Target, methylated-DNA--[protein]-cysteine S-methyltransferase from Oenococcus: MKTILTEQINYASINFRDWSFSYFYSDQGLVFTTFQKEAVKEFEKWSGLKSVFLQKNTAIDQAFSDYFAGQSSEIDLKIDWHFWQFSDFQLRVLKALQKVTQPISYTDLAERLADKKAVRAVATAVGKNPIELLIPCHRIISKSGQIGQYRDGSDVKRALLELEGK

Starting binder, a nanobody numbered sequentially along its chain: EVQLVESGGGLVQPGRSLTLSCAASGSTISDYIMGWYRQAPGKQRELVAAIQRGGTNYADSVKGRFTISRDNAKNSIYLQMNSLRPEDTALYYCARLSLRVKDKDYWGQGTQVTVSS

Computed backbone of the complex, before any changes:
């Protein structure tokens, strides 16, 4: 399947508690998500693109709304894997993270990649995850149970873990 | 059952125009991503144009020459192909695409466009 060759990206927002959650998508799937209030500026900073279009998508809206309502911890949406041109390593990390259903540590994730010595590189790759929720970086916590950092703030990470009953 | 039926293909000379149509049945198309794809012999299928609420996208090779449009009342999409080139020769498919992983995509049978002197 070929990717869209133009750079038209649509976005919309949904509320989760006191946060505004914004999703950005192409014809191939999700490209970016953020809890930052200035979502378009955040996307422009990550992508270098200046032209995004406000357009709600009913299927995307419903899938995230069901998740935020606690009706499912799984989100049935496609990811546009080709938009960011991930390195082979980054792609392996993000796809492994996509399969994480219960909280694990960075060391556990590195072990799943059969690369125990790459824990620091794995953590860096997780920190560069553009598609929160669908790639569940909020599920990485320390073995002692400490929540740690999150791209959009530790408070939202804690709220997401509470929503998932973890 | 969603069905997509393409029509309007044919043999045309370089520089001429052709309009492809895709009629959908079994579901409305207004809330979906609709696309035109093409496949030349021995090549991979490639996106030509897509339309959704909020806009359209085109492959670089057809930008400025091809226009996708949608008529929700007729449950149809169209591809206006101007300034046709031999390189545009392909089997053209209509598709209805879902952003949900569990939903399937729907494809038409295709309509042949041949651009030749």
């Amino acid at each position: 399947m070929k990717t869209i060759l133009t750079e038209q990206i649509n976005y919309a927002s949904i509320n989760f508690r006191d946060w505004s959650f914004s999703y950005f998508y192409s014809d191939q799937g999700l490209v970016f998500t953020t809890f930052q209030k200035e979502a378009v500026k955040e996307f422009e900073k990550w992508s270098g693109l200046k032209s995004v279009f406000l357009q709600k998508n009913t299927a995307i809206d419903q899938a995230f709304s069901d998740y935020f309502a606690g009706q499912s911890s799984e989100i049935d949406l496609k990811i546009d894997w080709h938009f960011w041109q991930f390195s082979d390593f980054q792609l392996r990390v993000l796809k492994a993270l996509q399969k994480v259903t219960q909280p694990i540590s960075y060391t556990d994730l590195a072990e799943r990649l059969a690369d125990k010595k790459a824990v620091r590189a794995v953590a860096t790759a997780v920190g560069k995850n553009p598609i929160e929720l669908l790639i569940p970086c909020h599920r990485i916590i320390s073995k002692s149970g400490q929540i740690g950092q999150y791209r959009d703030g530790s408070d939202v990470k804690r709220a997401l873990l509470e929503l998932e009953g973890k | 059952e969603v069905q997509l039926v393409e029509s309007g293909g044919g043999l045309v000379q370089p520089g001429r125009s052709l309009t492809l149509s895709c009629a959908a049945s079994g579901s409305t198309i207004s809330d979906y991503i609709m696309g035109w794809y093409r496949q030349a012999p021995g090549k991979q299928r490639e996106l030509v144009a897509a339309i959704q609420r909020g806009g359209t996208n085109y492959a670089d090779s057809v930008k400025g020459r091809f226009t996708i449009s949608r008529d929700n009342a007729k449950n149809s999409i169209y591809l206006q192909m101007n300034s046709l080139r031999p390189e545009d020769t392909a089997l053209y498919y209509c598709a209805r695409l879902s952003l949900r992983v569990k939903d399937k995509d729907y494809w038409g049978q295709g309509t042949q466009v041949t651009v030749s002197s």

The site had two main patches. The binder's CDR2 and CDR1 met a polar surface around target Gln8 and Asp27, while CDR3 ran along target Asp76 to Lys78 and reached toward Tyr25 and Ile60. Nothing was measured experimentally; all structures and binding effects were computed. Below, mutated positions are the binder's, and the residues they touch are the target's.

The first mutant combined R53E, Y58L and L99N. Arg53 had rested on Gln55, Tyr58 had grazed Leu5, and Leu99 had lain against Tyr25 and Ile60, pairing backbones with Lys78. The binder ended up with far worse predicted binding than the start. No reliable pose emerged, perhaps because polar asparagine suited the greasy patch poorly.

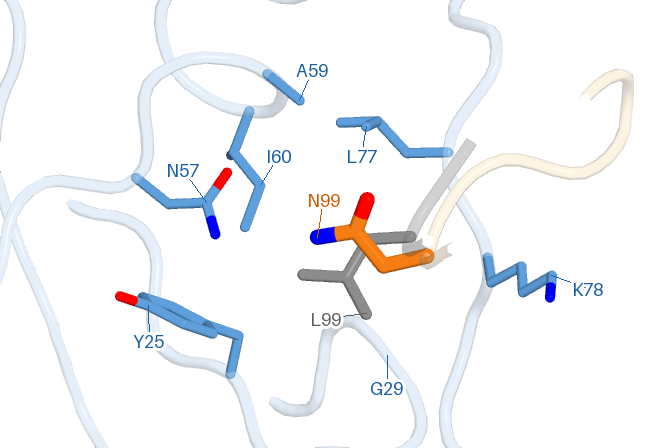
L99N overlaid on the earlier pose near target Tyr25, Ile60 and Lys78, with the old side chain gray, the new orange and target residues blue. Here and below, any dashes link polar atoms that lie close in one sampled model; only those that persist from model to model count as bonds in the text.

I33V, G55Y, N57G and V101A came next. Ile33 and Asn57 had contacted Asp27, Gly55 had skimmed Gln8, and Val101 had leaned on Leu77 and Lys78. The set yielded a much looser predicted binder. It could not be placed with confidence, possibly because side chains were trimmed at both patches.

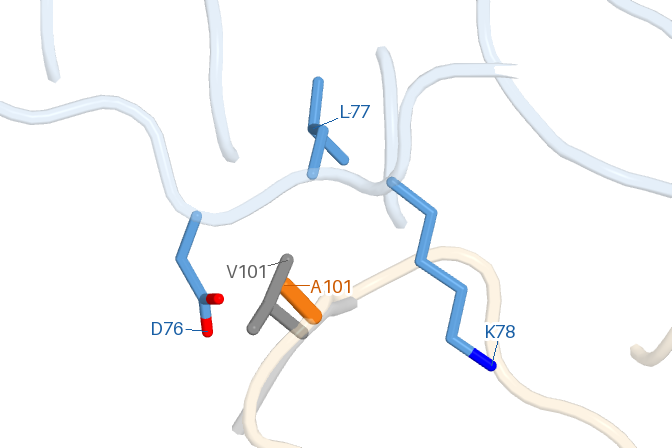
V101A beside target Asp76, Leu77 and Lys78.

A50S, Q52Y and N57R surrounded target Asp27, which Ala50 had pressed against, Gln52 had brushed and binder Asn57 had hydrogen-bonded. These mutations seemed to help modelled binding, and the mutant became the running best. In a shifted pose, Arg57 formed a salt bridge with Asp27, and Tyr52 lay against target Gln55 and Asn57. Binder Tyr52 and Asp31 both hydrogen-bonded target Thr58. The charge pairing or the added aromatic surface may have contributed.

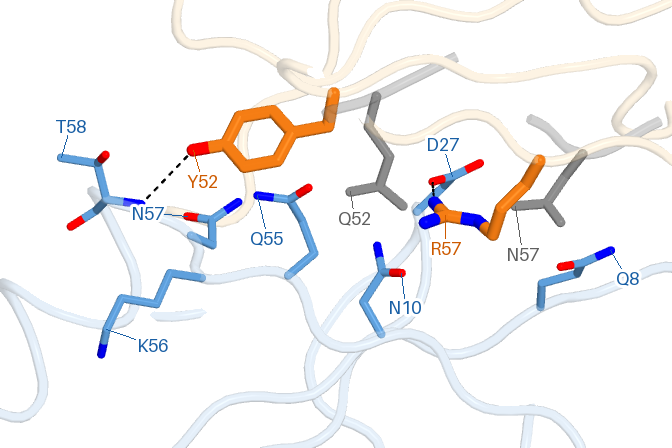
Q52Y and N57R with target Gln8, Asp27, Gln55 and Thr58.

R57T, Y58R and L99Y replaced that salt-bridging arginine, a tyrosine just reaching Gln8, and the leucine on Tyr25 and Ile60. The binder came out better in predicted binding, and all three were carried forward. The pose moved again, with Thr57 hydrogen-bonding Asp27 and binder Ser50 bonding Gln28. Tyr99 kept leucine's contacts, spread onto target Ser26, Gly29 and Asn57, and bonded the Ser26 backbone. Together these plausibly outweighed the lost salt bridge.

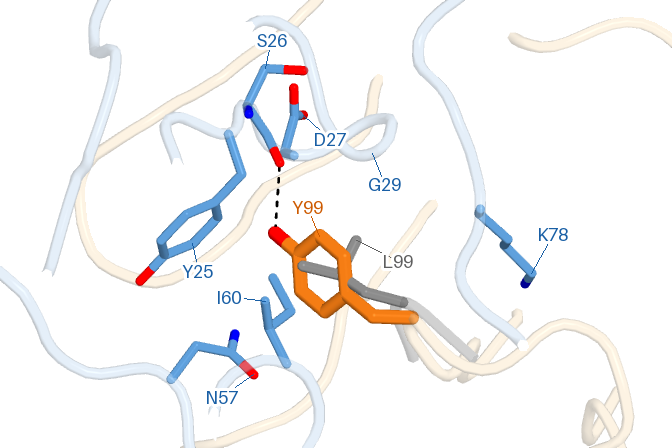
L99Y among target Tyr25, Ser26, Gly29 and Ile60.

S50A, T57N and S98A followed. Ser50 and Thr57 had engaged Asp27 and Gln28, and the Ser98 backbone had bonded Lys78. Applied to the running best, they gave much weaker computed binding. The pose shifted and Ala98 kept its bond, but neither Ala50 nor the new Asn57 hydrogen-bonded Asp27, a likely cost.

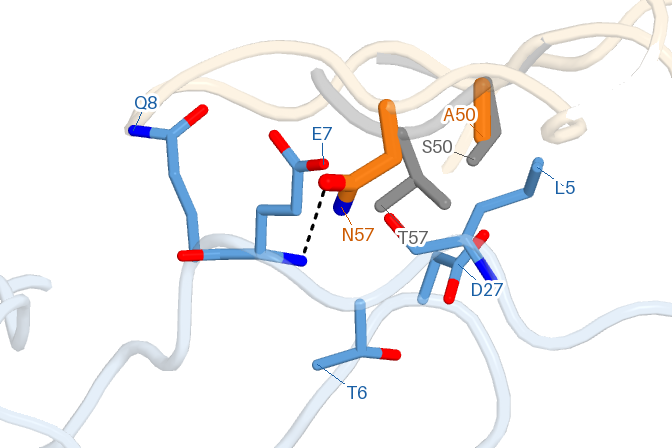
T57N and S50A near target Gln8 and Asp27, with the old binder laid onto the new pose.

Another mutant carried T56Y, T57N, L97T and R100K. Thr56 had paired backbones with Glu7, Thr57 had bonded Asp27, Leu97 had grazed Lys78, and Arg100 had rested on Ala63. The combination appeared to hurt predicted binding badly. The new Asn57 still bonded Asp27, but the backbone pairings of position 56 with Glu7 and binder Val101 with Asp76 disappeared, which may have loosened both patches.

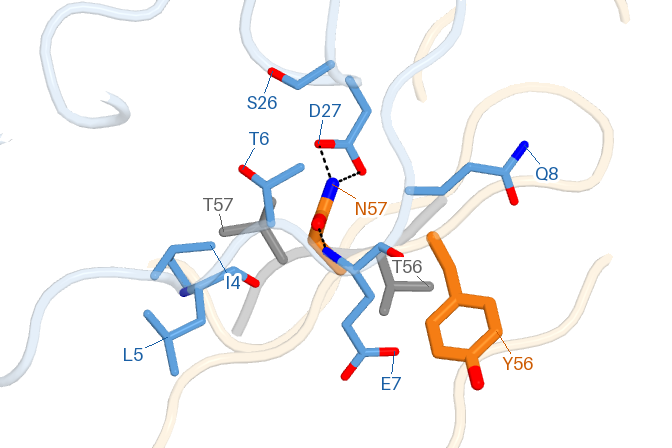
T57N and T56Y near target Thr6, Glu7 and Asp27.

S50A, Y52R, R58Y and Y99G were tried together. Ser50 and Tyr52 had contacted Asp27, Arg58 had skimmed Leu5, and Tyr99 had covered Tyr25 and Ile60. Predicted binding ended up far worse. There was no dependable pose, and removing the whole side chain at 99 was one plausible cause.

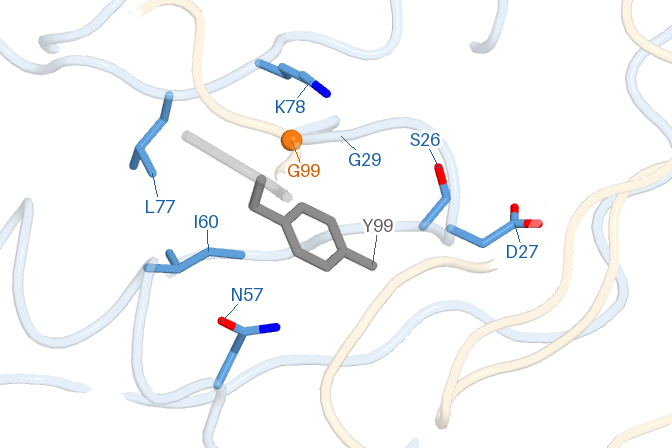
Y99G overlaid on the earlier pose near target Ser26, Gly29 and Ile60.

Y52H, Y99K and V101Q replaced both tyrosines touching Tyr25 and the valine lying along Asp76 to Lys78. They produced a far looser binder in the prediction. Its placement was uncertain; charged or polar groups probably matched these largely nonpolar contacts poorly.

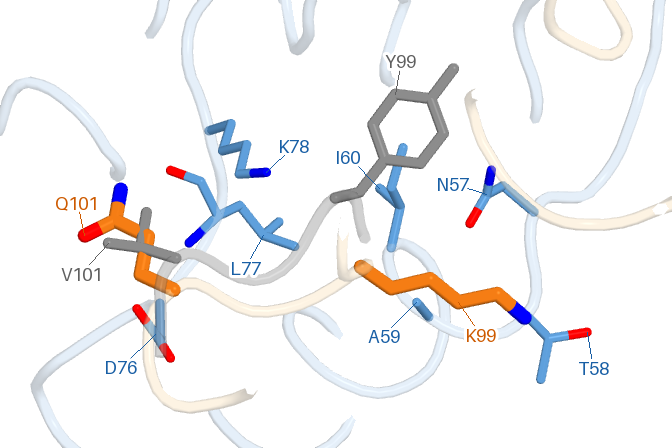
Y99K and V101Q overlaid on the earlier pose near target Ile60, Leu77 and Lys78.

Y52L, T56V and K102A altered residues that had touched Tyr25, Glu7 and Asp76, respectively. They seemed very damaging to computed binding. Ala102 kept its backbone bond, but Leu52 and Val56 made only glancing contact, and the binder lost hold of target Gln28. CDR2 had apparently become less well seated.

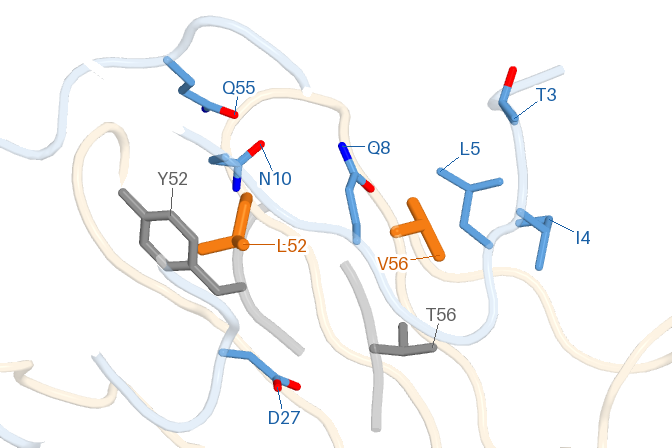
Y52L and T56V near target Leu5, Gln8, Asn10 and Asp27.

Before S50N, I51H and T56S, Ser50 and the Ile51 backbone had bonded Asp27, and Thr56 had paired with Glu7. With these mutations, expected binding fell far below the running best. No pose was convincing; added bulk at 50 and 51 might have crowded the approach to Asp27.

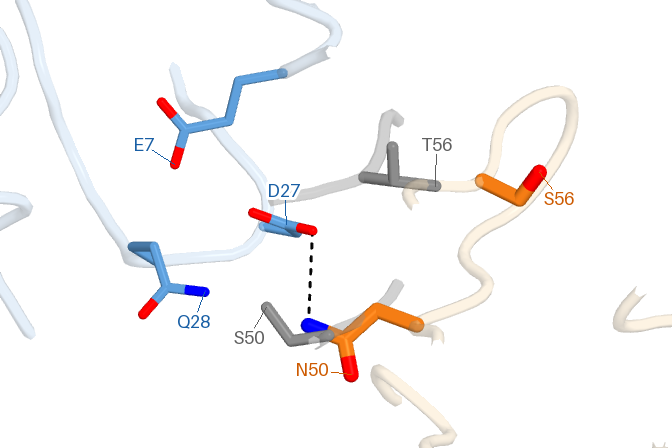
S50N and T56S with target Glu7, Asp27 and Gln28.

I33N, S50K, G54L and G55D changed two neighbors of Asp27 and two glycines lightly touching Gln8. The result was a much weaker predicted binder. The complex was left unresolved. Glycine allows turns that other residues resist, so the loop's shape may have suffered.

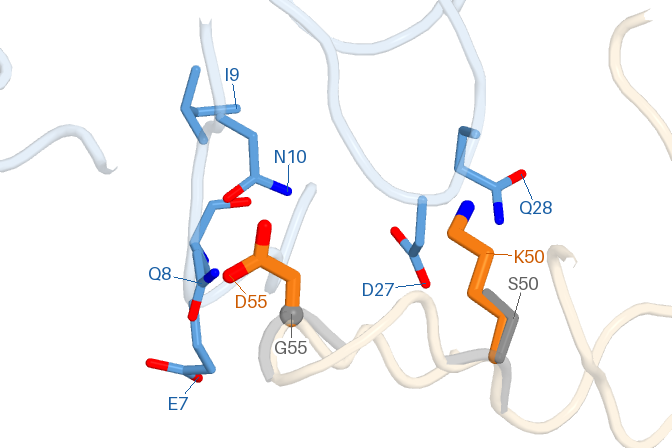
G55D and S50K overlaid on the earlier pose near target Gln8, Asp27 and Gln28.

R53L, G54D and R58Y affected Arg53, which had rested on Gln55, and Gly54 and Arg58, which had scarcely reached the target. They appeared to harm modelled binding severely. No trustworthy pose resulted, and the sparse earlier contacts did not explain the drop.

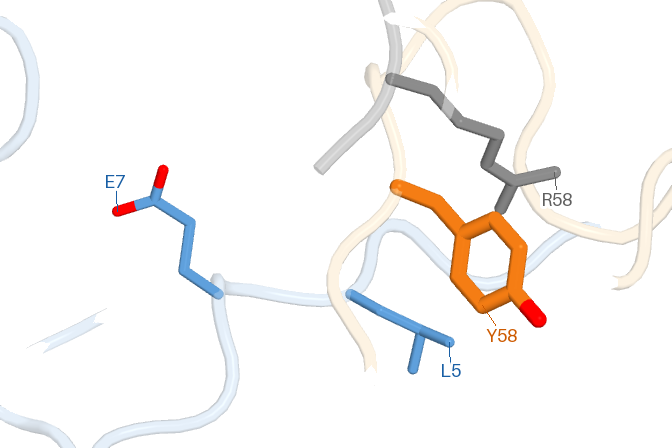
R58Y beside target Leu5 and Glu7.

Next were G55Y, S98W and D105Q. Gly55 had brushed Gln8 and Asp27, while the Ser98 backbone and the Asp105 carboxylate had held Lys78. The binder finished far worse in predicted affinity. It had no settled pose, and either the bulky rings or the loss of a charge partner for Lys78 could have been responsible.

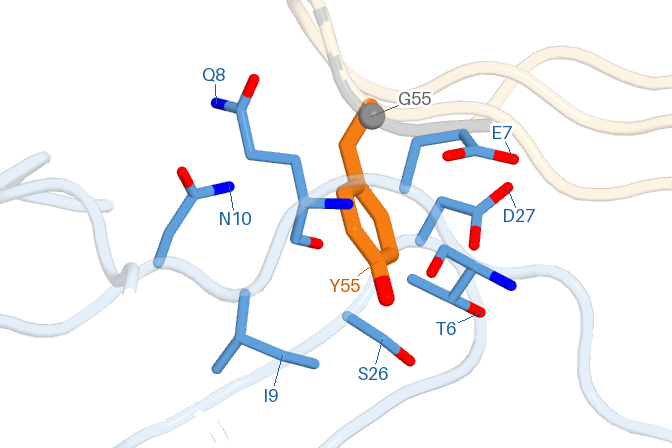
G55Y overlaid on the earlier pose near target Gln8, Asn10 and Asp27.

S50Y, A59W, Y99W and V101D spanned both patches. Ser50 had bonded Asp27 and Gln28, binder Ala59 had grazed Lys2, Tyr99 had covered Ile60, and Val101 had leaned on Leu77. They yielded much looser computed binding. No reliable placement was found, perhaps because the rings were oversized or aspartate was costly to bury.

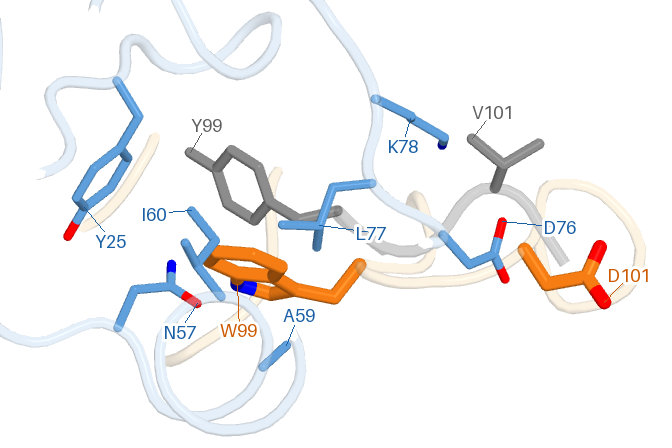
Y99W and V101D overlaid on the earlier pose near target Tyr25, Ile60 and Asp76.

Y52T, T57N and Y99L replaced both tyrosines on Tyr25 and the threonine bonded to Asp27. This seemed to hurt predicted binding greatly. Thr52 hardly reached Asn10, the new Asn57 bonded only the Gln8 backbone, and Leu99 kept Tyr25, Ile60 and Lys78 but lost Ser26. A thinner grip around Ser26 and Asp27 was the likely problem.

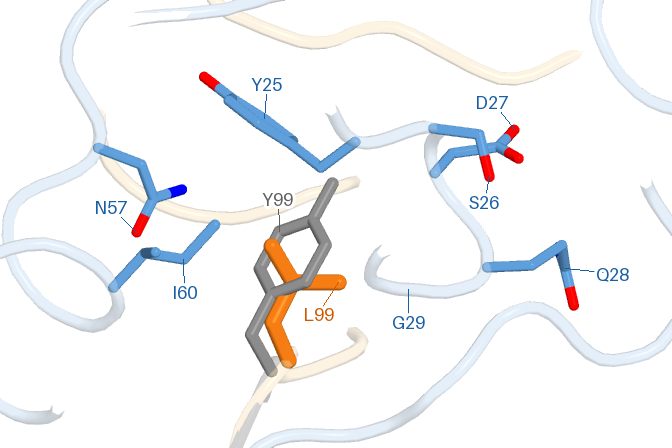
Y99L among target Tyr25, Ser26 and Ile60.

D31I, T56Y and S98R changed residues hydrogen-bonded to target Thr58, Glu7 and Lys78, respectively. Modelled binding ended up much poorer. The pose was indeterminate; isoleucine's lack of a polar group, or bulk beside the backbone bonds, may have mattered.

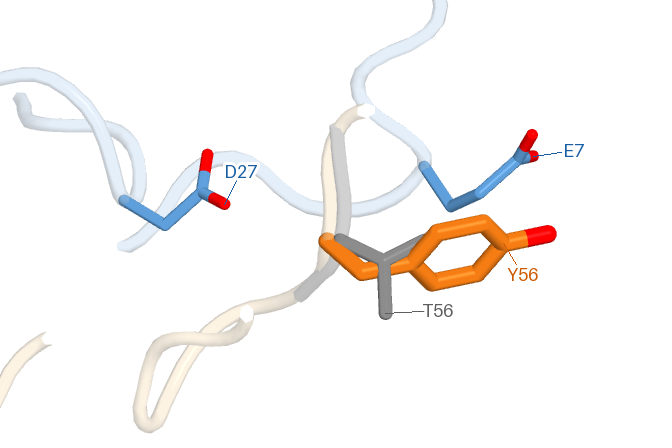
T56Y overlaid on the earlier pose near target Glu7 and Asp27.

T56N, S98Q and V101F altered residues whose backbones had bonded Glu7, Lys78 and Asp76. They gave a far weaker binder by prediction. No credible pose emerged, possibly because larger side chains kept CDR3 from approaching closely.

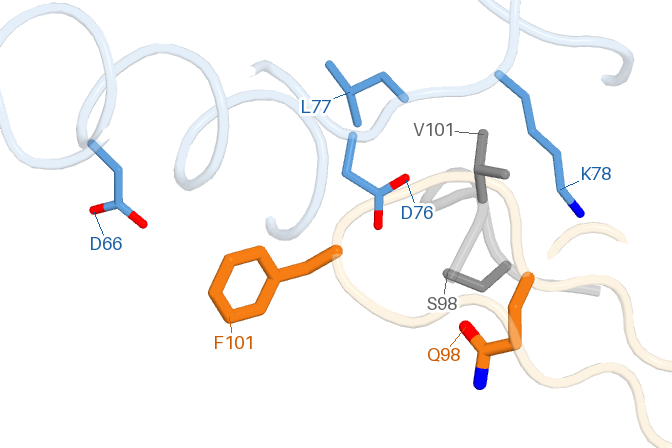
V101F and S98Q overlaid on the earlier pose near target Asp76, Leu77 and Lys78.

Y52R, R53L, T57N and Y99L were combined. Tyr52 had touched target Tyr25, Asp27 and Asn57, Arg53 had rested on Gln55, Thr57 had bonded Asp27, and Tyr99 had covered Tyr25 and Ile60. The set seemed to help predicted binding and was kept. Arg52 formed a salt bridge with Asp27, bonded Asn10 and the Gln8 backbone, and lay against Tyr25 and Ser26. Binder Asn57 bonded Gln8 and Asp27, Leu53 stayed on Gln55, and Leu99 held Ile60 and Lys78. Since T57N and Y99L had fared poorly alongside Y52T, the difference lay at 52 and 53, with the contacts pointing to Arg52.

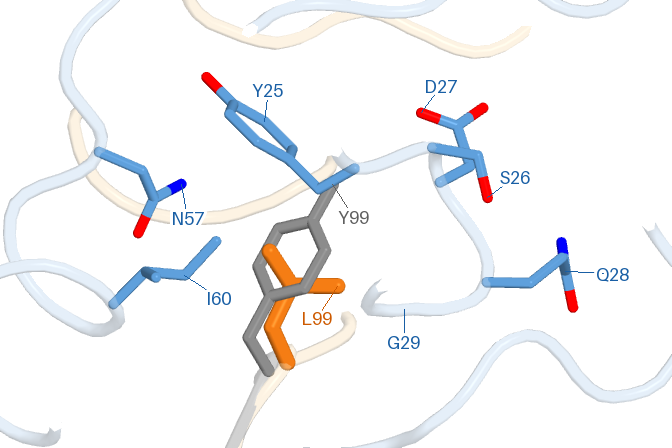
Y99L with target Tyr25, Ser26, Gly29 and Ile60.

That mutant was the overall best, with a confidently modelled interface and far better predicted binding than the start. Its net mutations were A50S, Q52R, R53L and Y58R.

Final binder: EVQLVESGGGLVQPGRSLTLSCAASGSTISDYIMGWYRQAPGKQRELVASIRLGGTNRADSVKGRFTISRDNAKNSIYLQMNSLRPEDTALYYCARLSLRVKDKDYWGQGTQVTVSS

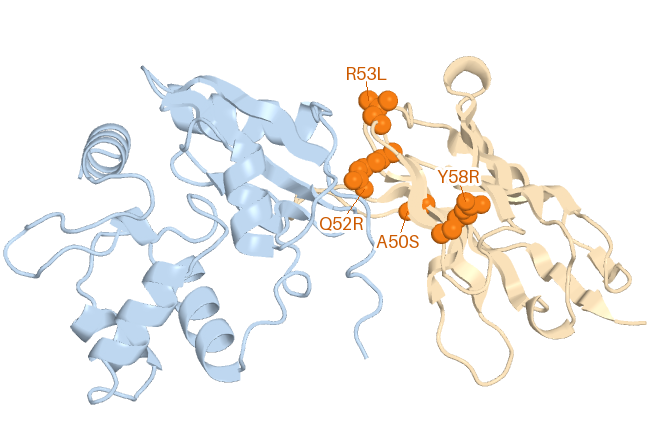
The whole final complex, with the target pale blue, the binder pale orange and side chains that differ from the start as orange spheres.

The predictions favored a polar network around target Asp27, Gln8 and Asn10, built from a small hydroxyl at binder position 50, a long positive side chain at 52 and a hydrogen-bonding residue at 57. Context mattered, since Arg52, Leu53 and Asn57 each also appeared in poor mutants. At the other patch, the predictions favored a CDR3 backbone bonded to target Asp76 and Lys78, leucine or tyrosine at 99 against Ile60, a compact hydrophobic residue at 101 against Leu77, and an acid at 105 facing Lys78.

They disfavored mutants with glycine, asparagine, lysine or tryptophan at 99, and every mutant that replaced binder Ser50, Gly54, Gly55, Thr56, Ser98 or Val101. Because mutations always came in groups, these preferences remained inferences from combinations.